Biochemist: The target is an ArpU family phage packaging/lysis transcriptional regulator from Dellaglioa algida, or possibly one domain of it.

Target sequence: MLLDKLDETATKQNAIHVLKSYPRYKRIANRSILHLQSPAMNGMPRSDSGENNEEIKIVNKVNAETIVVTINNCIESVAGVENRMMLENKYIHDFPDYELEAALKISPSTRKRILKQALLMFAEAYPLEELLVFC

Starting minibinder, 73 residues: SLLSIIFQMMIYLDKKDPEAARAFWGDYKKILEEGGSREEMAEAIKELIKKYSGVLTEEEYKELMDELKEELQ

Predicted structure:
Amino acid sequence: MLLDKLDETATKQNAIHVLKSYPRYKRIANRSILHLQSPAMNGMPRSDSGENNEEIKIVNKVNAETIVVTINNCIESVAGVENRMMLENKYIHDFPDYELEAALKISPSTRKRILKQALLMFAEAYPLEELLVFC
Amino acid sequence: SLLSIIFQMMIYLDKKDPEAARAFWGDYKKILEEGGSREEMAEAIKELIKKYSGVLTEEEYKELMDELKEELQ
């Protein structure tokens, strides 16, 4: 099974979908929840739907924090300095491709090759869901 | 660009001392998180390169510092 032929295109796309979700999860992870714990709210009964909404926001924040940490850890585990810099700067810091090409002094085809390799390694390391797809 | 200087420093460090490269990268990420003006970031990057410059040849260090000076012009 693990020695079967990898579907690199599908595997790469799975990694891209996870990495492109990082800005959204970062925003959810950064939510302020202090208003949900305010003493000014302590004496008021809450409706089940209102209390449920606040609990959902707290759970979503904690889950998003886990995803953000996991993505960062997986990028750090990728072999090769150019691979790690490519993933980090493209998906975490949102640098455009032409700037990455200029900074590394590489062609677009070399950038695509580095990025493909980095995405496959990211998919191998990601623990929260299976990103590998086999033919 | 400032990114080009960081990438070149990372390449130099990784060839010679990969643990130093990872430490440098961690410190650079802190600079990004703190933010600041372009000049403040360039000065912080200058000090960061100096901190790890013991791994560099004299020529490598000069190359990075010359490029940094051009970025501030």

Where is the site?

Structural biologist: On a mostly helical surface, where the target's Val81, Met85, Phe95, Leu100 and Ala103 lie near its charged Glu76, Arg84 and Glu88. The binder's first two helices face it. None of these binders has been made or assayed, so structures and outcomes alike are computed.

Biochemist: What does the first trial, Phe7Ala/Lys16Arg/Ala21Gln/Lys29Arg, do to the binder?

Structural biologist: It is predicted to strengthen binding greatly and becomes the running best. In helix 1, Ala7 keeps Phe7's contacts with target Met85 and Ala103 but gives up Asn89, Leu100 and Leu104. Position 16 stays off the interface. In helix 2, Gln21 adds a hydrogen bond to target Arg84. Where Lys29 simply rested against target Glu88, Arg29 forms salt bridges with Glu76 and Glu88 and hydrogen-bonds to Asn72's backbone. These polar links plausibly help, though no substitution is isolated.

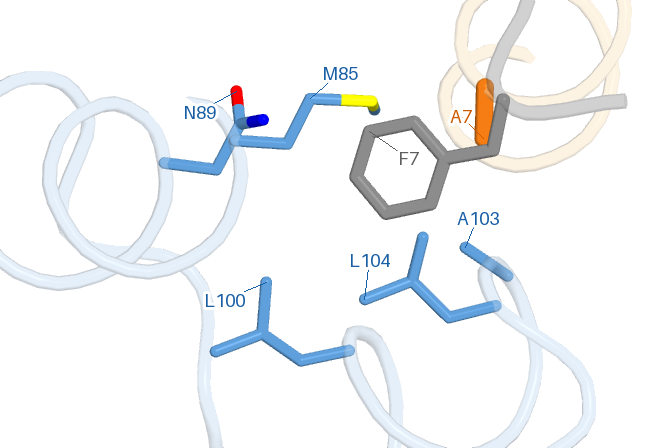
Phe7Ala near target Met85, Leu100 and Ala103, with the old side chain gray, the new one orange and target residues blue. These views use one predicted model apiece and draw its polar contacts as dashes; the description keeps to bonds found in a majority of the models.

Biochemist: What about Ser4Ala/Gly26Arg?

Structural biologist: Predicted affinity rises, making this the running best. Ala4 sits against target Ala103, as serine did, while Arg26 adds a salt bridge to target Glu76 where glycine had no lasting contact. Binder Trp25 and Glu33 gain hydrogen bonds to target Glu88 and Tyr22, respectively, though Ala7 loses Ala103. Both new residues also favor helices, so either could contribute.

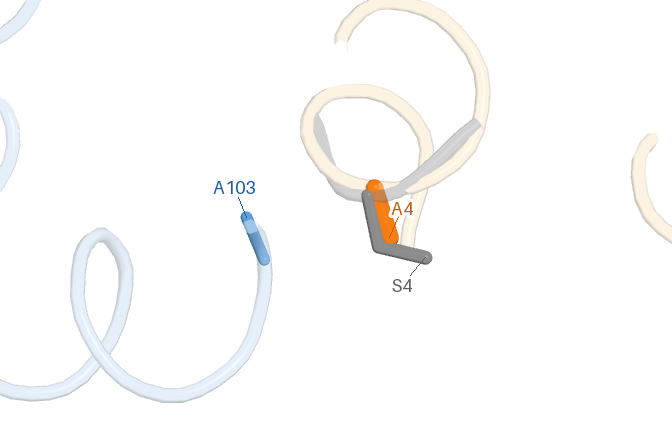
Ser4Ala beside target Ala103.

Biochemist: And Arg29Thr on that design?

Structural biologist: It comes out behind in the prediction. Threonine touches target Glu88, but the arginine's two salt bridges and its contact with Asn72 disappear. Binder Asp14 also loses its salt bridge to target Arg84. This acidic spot probably calls for a long, positive side chain.

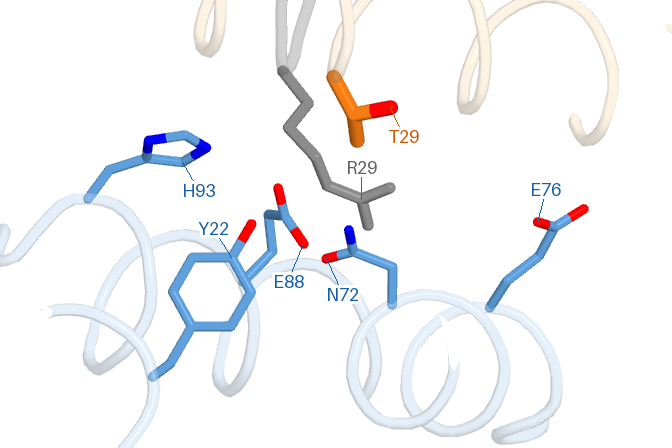
Arg29Thr with target Asn72, Glu76 and Glu88.

Biochemist: How does Leu3Tyr/Arg22Glu fare?

Structural biologist: Predicted affinity falls steeply, and the binder docks differently. Leu3 was nestled among target Asn89, Phe95, Glu99, Leu100 and Ala103; Tyr3 lies against Asn63, Thr66, Ile67 and Leu128 instead. Glu22 loses Arg22's hydrogen bond to the backbone of target Glu76 and finds no stable partner. Either added bulk or reversed charge might upset the original arrangement.

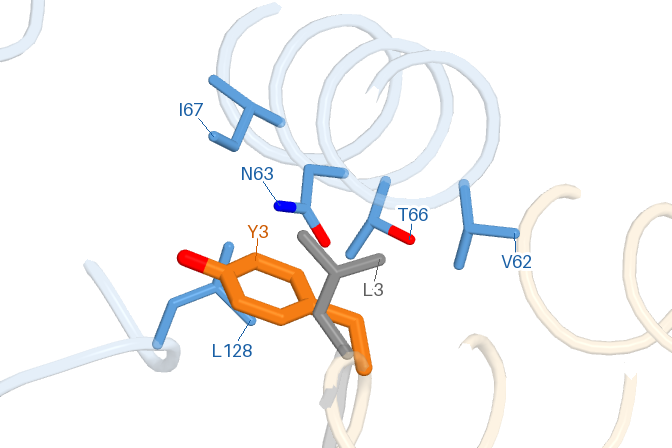
Leu3Tyr near target Asn63, Thr66, Ile67 and Leu128, with the old binder laid onto the new pose.

Biochemist: What happens with Arg29Leu?

Structural biologist: That is predicted to weaken binding. Like threonine, leucine touches target Glu88 but cannot pair with the glutamates' charges. Binder Gln8 gains a hydrogen bond to target Lys105, while Leu3 loses some packing and Asp14 its salt bridge. Hydrophobic contact seems a poor replacement for arginine's charge and reach.

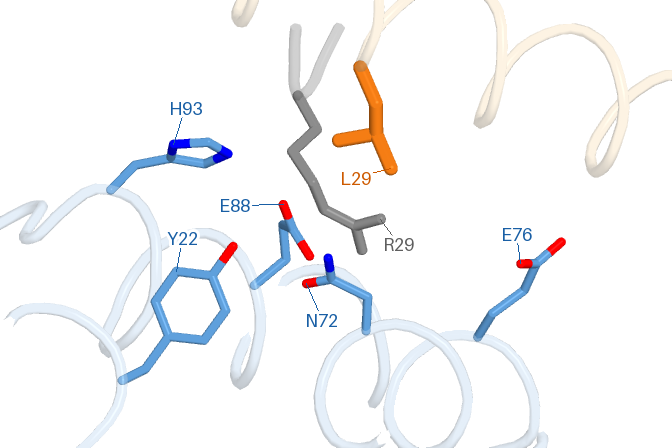
Arg29Leu with target Asn72, Glu76 and Glu88.

Biochemist: Where does Arg22Trp land?

Structural biologist: Behind the running best in the prediction. Tryptophan lies against target Glu76 and Arg84, removing a close approach of two positive charges, but gives up the hydrogen bond to Glu76's backbone. Binder Trp25 also loses its bond to target Glu88. The polar links may be worth more than relief from that repulsion.

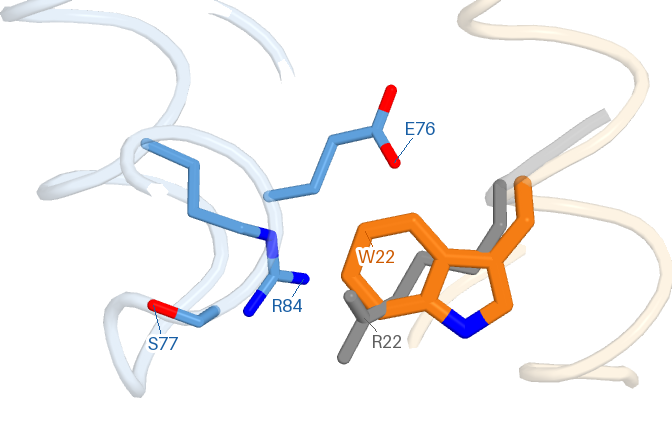
Arg22Trp beside target Glu76, Ser77 and Arg84.

Biochemist: Back in helix 1, what does Leu3Val/Ala4Lys give?

Structural biologist: A large fall in predicted affinity, with no reliable placement of the binder. Valine may be too short to fill Leu3's place by target Phe95 and Leu100, and lysine puts a long, charged chain where Ala4 met target Ala103. Their effects cannot be separated.

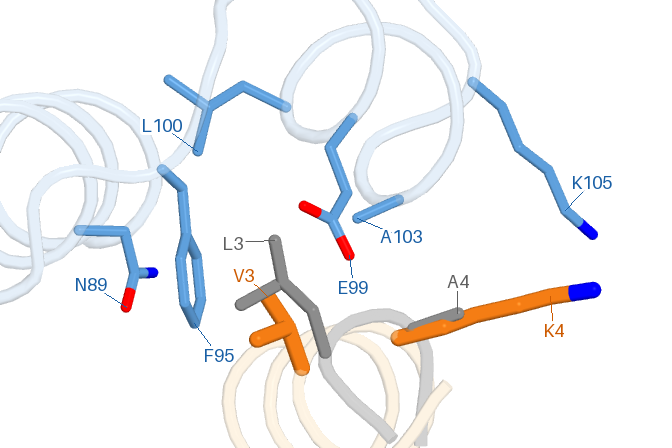
Leu3Val/Ala4Lys near target Phe95, Leu100, Ala103 and Lys105.

Biochemist: And Ala4Asn/Gln8Asn/Trp25Tyr/Tyr28Lys?

Structural biologist: The combination is predicted to weaken binding. Asn4 adds a hydrogen bond to target Ala103's backbone, and position 8 remains without a steady partner. Tyr25 keeps the hydrogen bond to target Glu88 but loses tryptophan's packing on Arg84 and Met85. Lys28 trades tyrosine's contacts with target Asn89 and His93 for a salt bridge to Glu88 and a hydrogen bond to His93. The new polar links apparently fail to offset what is lost.

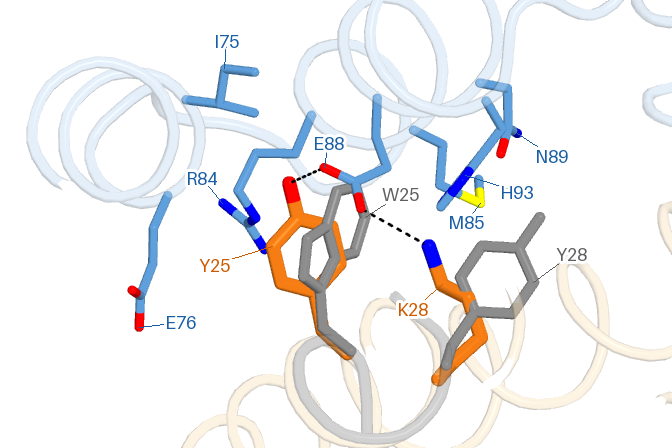
Trp25Tyr/Tyr28Lys among target Arg84, Met85, Glu88, Asn89 and His93.

Biochemist: What is the outcome of Leu3Glu/Arg22Ser/Arg26Tyr/Leu32Ile?

Structural biologist: It comes out far behind in the prediction, and its position on the target is uncertain. Glu3 would bring a negative charge to a largely hydrophobic patch beside target Glu99. Both arginines that engaged target Glu76 are gone, and isoleucine reshapes the side chain that met target His93 and Phe95. Any of these could matter.

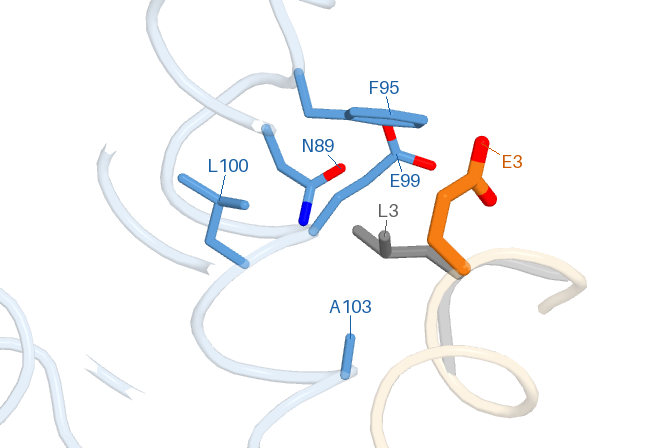
Leu3Glu near target Phe95, Glu99 and Leu100, with the variant laid onto the earlier design's pose.

Biochemist: How about Ala4Met/Asp14Trp/Arg26Tyr/Glu33Thr?

Structural biologist: Predicted affinity drops, and the binder adopts another pose. Asp14 paired with target Arg84, whereas Trp14 lies in a different region, around Gln37, Pro39 and Ile58. Met4 and Tyr26 hold no steady contacts. Thr33 only grazes target Val69 and Asn73, where Glu33 bonded to the target's Tyr22 and Lys26. Removing three charged partners may be what releases the original pose.

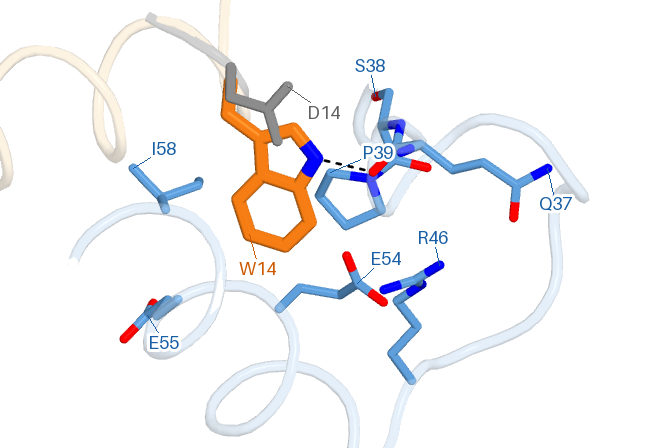
Asp14Trp near target Gln37, Pro39 and Ile58, with the old binder laid onto the new pose.

Biochemist: What does Ala7Gly/Arg29Pro do?

Structural biologist: It is predicted to weaken binding severely, and no dependable complex emerges. Glycine removes the methyl group that touched target Met85, and proline removes the charge that bridged target Glu76 and Glu88. Both also tend to destabilize helices, so the binder's own shape may suffer.

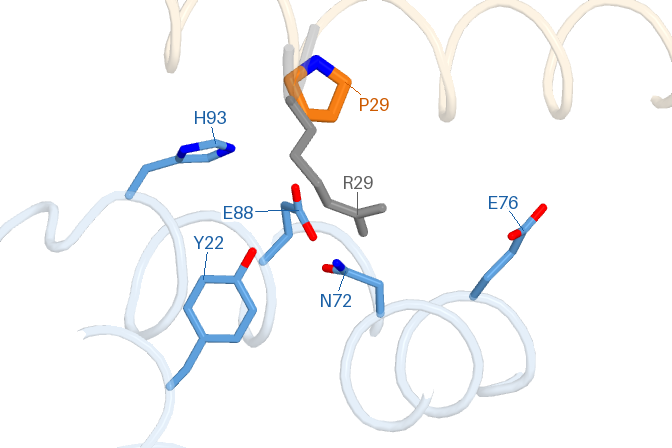
Arg29Pro with target Asn72, Glu76 and Glu88.

Biochemist: And Leu32Asn, farther along helix 2?

Structural biologist: Predicted affinity falls. Leucine touched both target His93 and Phe95, while asparagine reaches only His93. Binder Arg29 also loses its salt bridge to target Glu76, and Trp25 its hydrogen bond to Glu88. Leucine's nonpolar fit against those rings probably steadies the helix on the target.

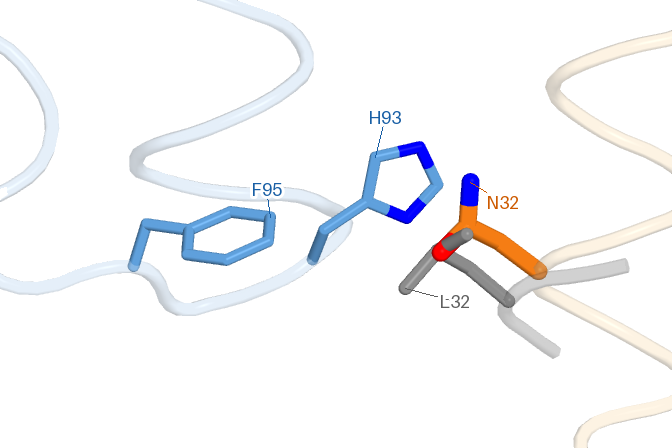
Leu32Asn beside target His93 and Phe95.

Biochemist: Where does Leu3Glu/Tyr28Leu/Arg29Lys/Leu32Tyr finish?

Structural biologist: Far behind in the prediction, without a trustworthy pose. Glutamate again replaces the leucine in the hydrophobic patch, Leu28 cannot make tyrosine's hydrogen bond to target Asn89, and Tyr32 adds bulk where leucine met target Phe95. Lys29 keeps the positive charge, but with so much changed we cannot tell whether it could stand in for arginine.

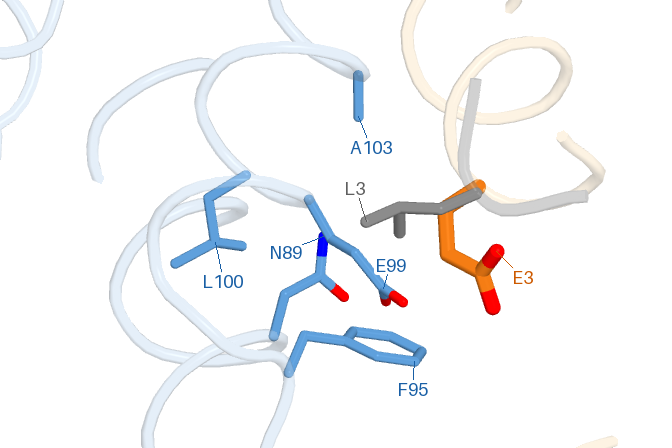
Leu3Glu near target Phe95, Glu99, Leu100 and Ala103.

Biochemist: What comes of Leu3Lys/Ala7Val/Arg22Leu/Arg26Tyr?

Structural biologist: Predicted affinity plunges, and the docking is unresolved. Lysine puts a charge in place of Leu3's nonpolar packing, valine enlarges the residue against target Met85, and the arginines at 22 and 26 are no longer available to target Glu76. The cost could come from either helix.

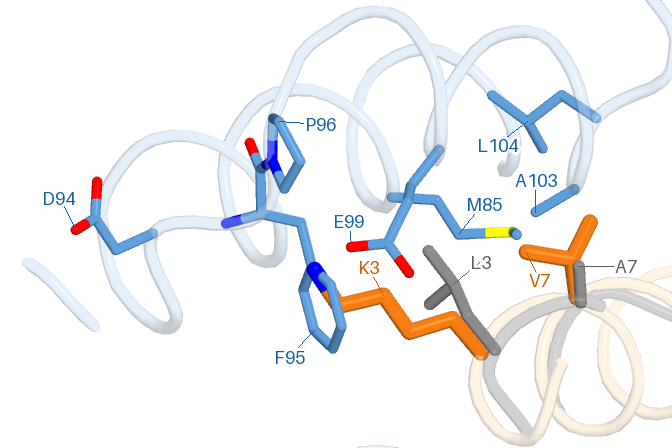
Leu3Lys/Ala7Val near target Met85, Phe95 and Ala103, with the variant laid onto the earlier design's pose.

Biochemist: And Ala4Leu/Arg22Glu/Arg26Leu/Glu33Asp?

Structural biologist: This is predicted to weaken binding sharply, with the binder sitting differently. Leu4, Glu22 and Leu26 have no lasting contacts, so the old links to target Ala103 and Glu76 vanish. Asp33 merely brushes target Val69 and Asn73, leaving the target's Tyr22 and Lys26. Replacing two positive side chains with an acid and a leucine probably suits Glu76 poorly.

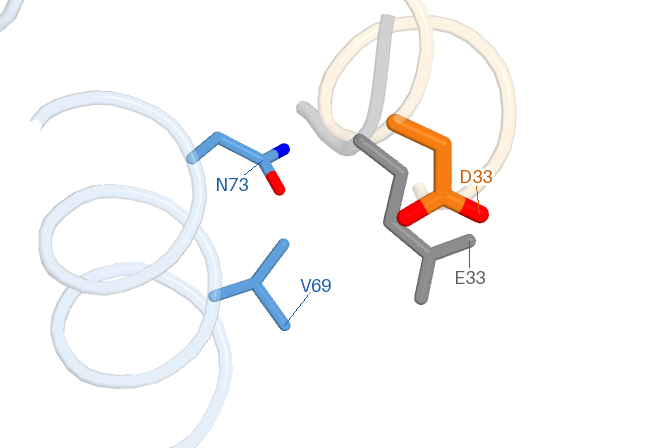
Glu33Asp near target Val69 and Asn73, with the old binder laid onto the new pose.

Biochemist: How does Asp14Ala/Arg26Glu/Arg29Phe/Leu32Phe compare?

Structural biologist: It trails by a wide margin in the prediction, and no pose is convincing. The side chains that formed salt bridges to target Arg84, Glu76 and Glu88 are replaced, and Glu26 could repel Glu76. Phe32 might also crowd target His93 and Phe95, though the contacts cannot confirm that.

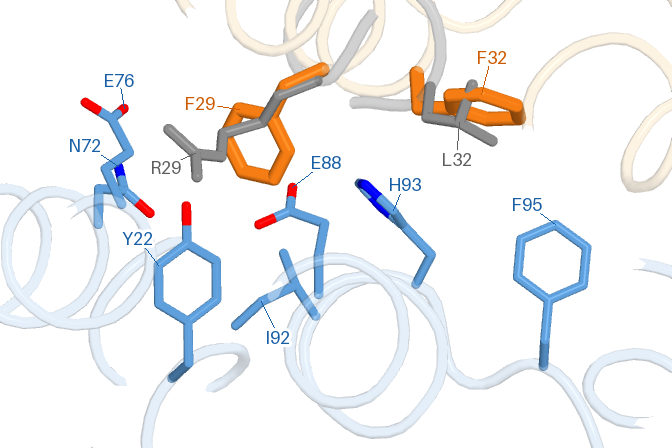
Arg29Phe/Leu32Phe near target Glu76, Glu88, His93 and Phe95, with the variant laid onto the earlier design's pose.

Biochemist: What about Trp25Leu?

Structural biologist: Predicted affinity rises greatly, and this becomes the running best. Leucine gives up tryptophan's hydrogen bond to target Glu88 and its contact with Met85, but still packs against Arg84 and Glu88 and now meets Glu76. Binder Tyr28 and Arg29 gain packing on target Glu88, and Gln21 on Val81. A compact aliphatic side chain may let helix 2 settle more snugly than an aromatic ring does.

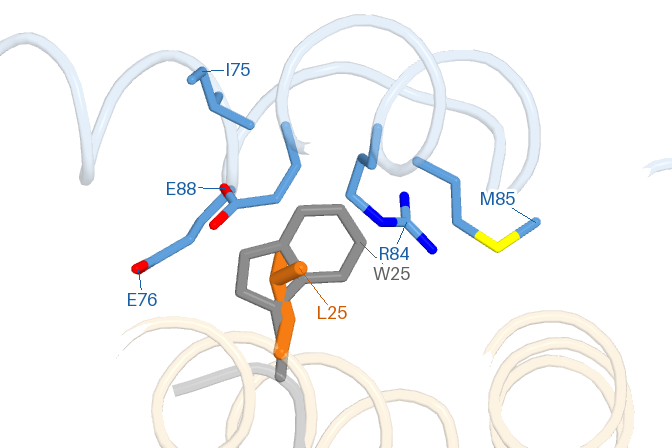
Trp25Leu among target Glu76, Arg84, Met85 and Glu88.

Biochemist: And Asp14Met on that design?

Structural biologist: It is predicted to weaken binding drastically, leaving the binder with no well-defined position. Asp14 touched target Val81 and formed a salt bridge with Arg84. Methionine could offer nonpolar contact but no charge, which suggests that the pairing helps hold helix 1 in place.

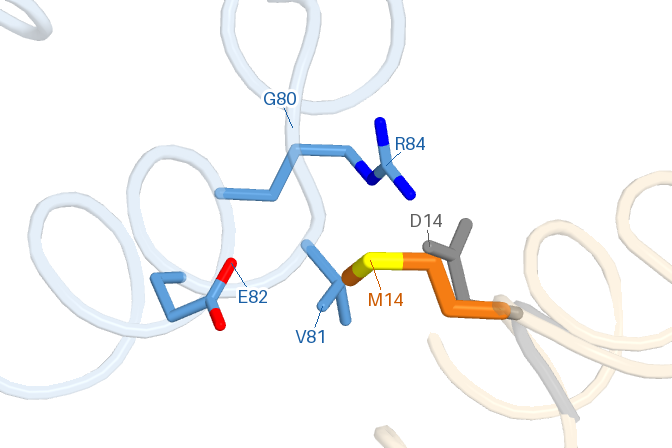
Asp14Met near target Val81 and Arg84, with the variant laid onto the earlier design's pose.

Biochemist: Which design is best overall?

Structural biologist: The one carrying Ser4Ala/Phe7Ala/Lys16Arg/Ala21Gln/Trp25Leu/Gly26Arg/Lys29Arg. It comes out far ahead of the start in the prediction, with a confidently modelled interface.

Final sequence: SLLAIIAQMMIYLDKRDPEAQRAFLRDYRKILEEGGSREEMAEAIKELIKKYSGVLTEEEYKELMDELKEELQ

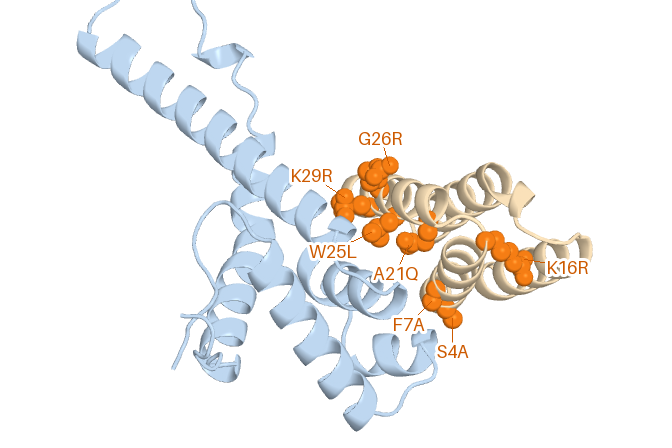
The whole final complex, with the target pale blue, the binder pale orange and side chains that differ from the start as orange spheres.

Biochemist: So what does this target want from a binder?

Structural biologist: The predictions favor matched charges alongside compact hydrophobic side chains. Single substitutions give the clearest support: an acid at binder position 14 for target Arg84, arginine at 22 for Glu76's backbone, arginine at 29 to span Glu76 and Glu88, leucine over tryptophan at 25, and leucine at 32 against His93 and Phe95.

Other positions change only in combinations, so their roles are less certain. The favored design sets Leu3 against target Phe95 and Leu100, with small alanines at 4 and 7 facing Ala103 and Met85. Its Gln21, Arg26, Tyr28 and Glu33 make polar links to the target's Arg84, Glu76, Asn89 and Lys26, respectively.

The predictions argue against trading the charges at 14, 22 or 29 for hydrophobic bulk and against a small polar residue at 32. More tentatively, they disfavor a charge at 3 and helix-breaking residues along the binding face.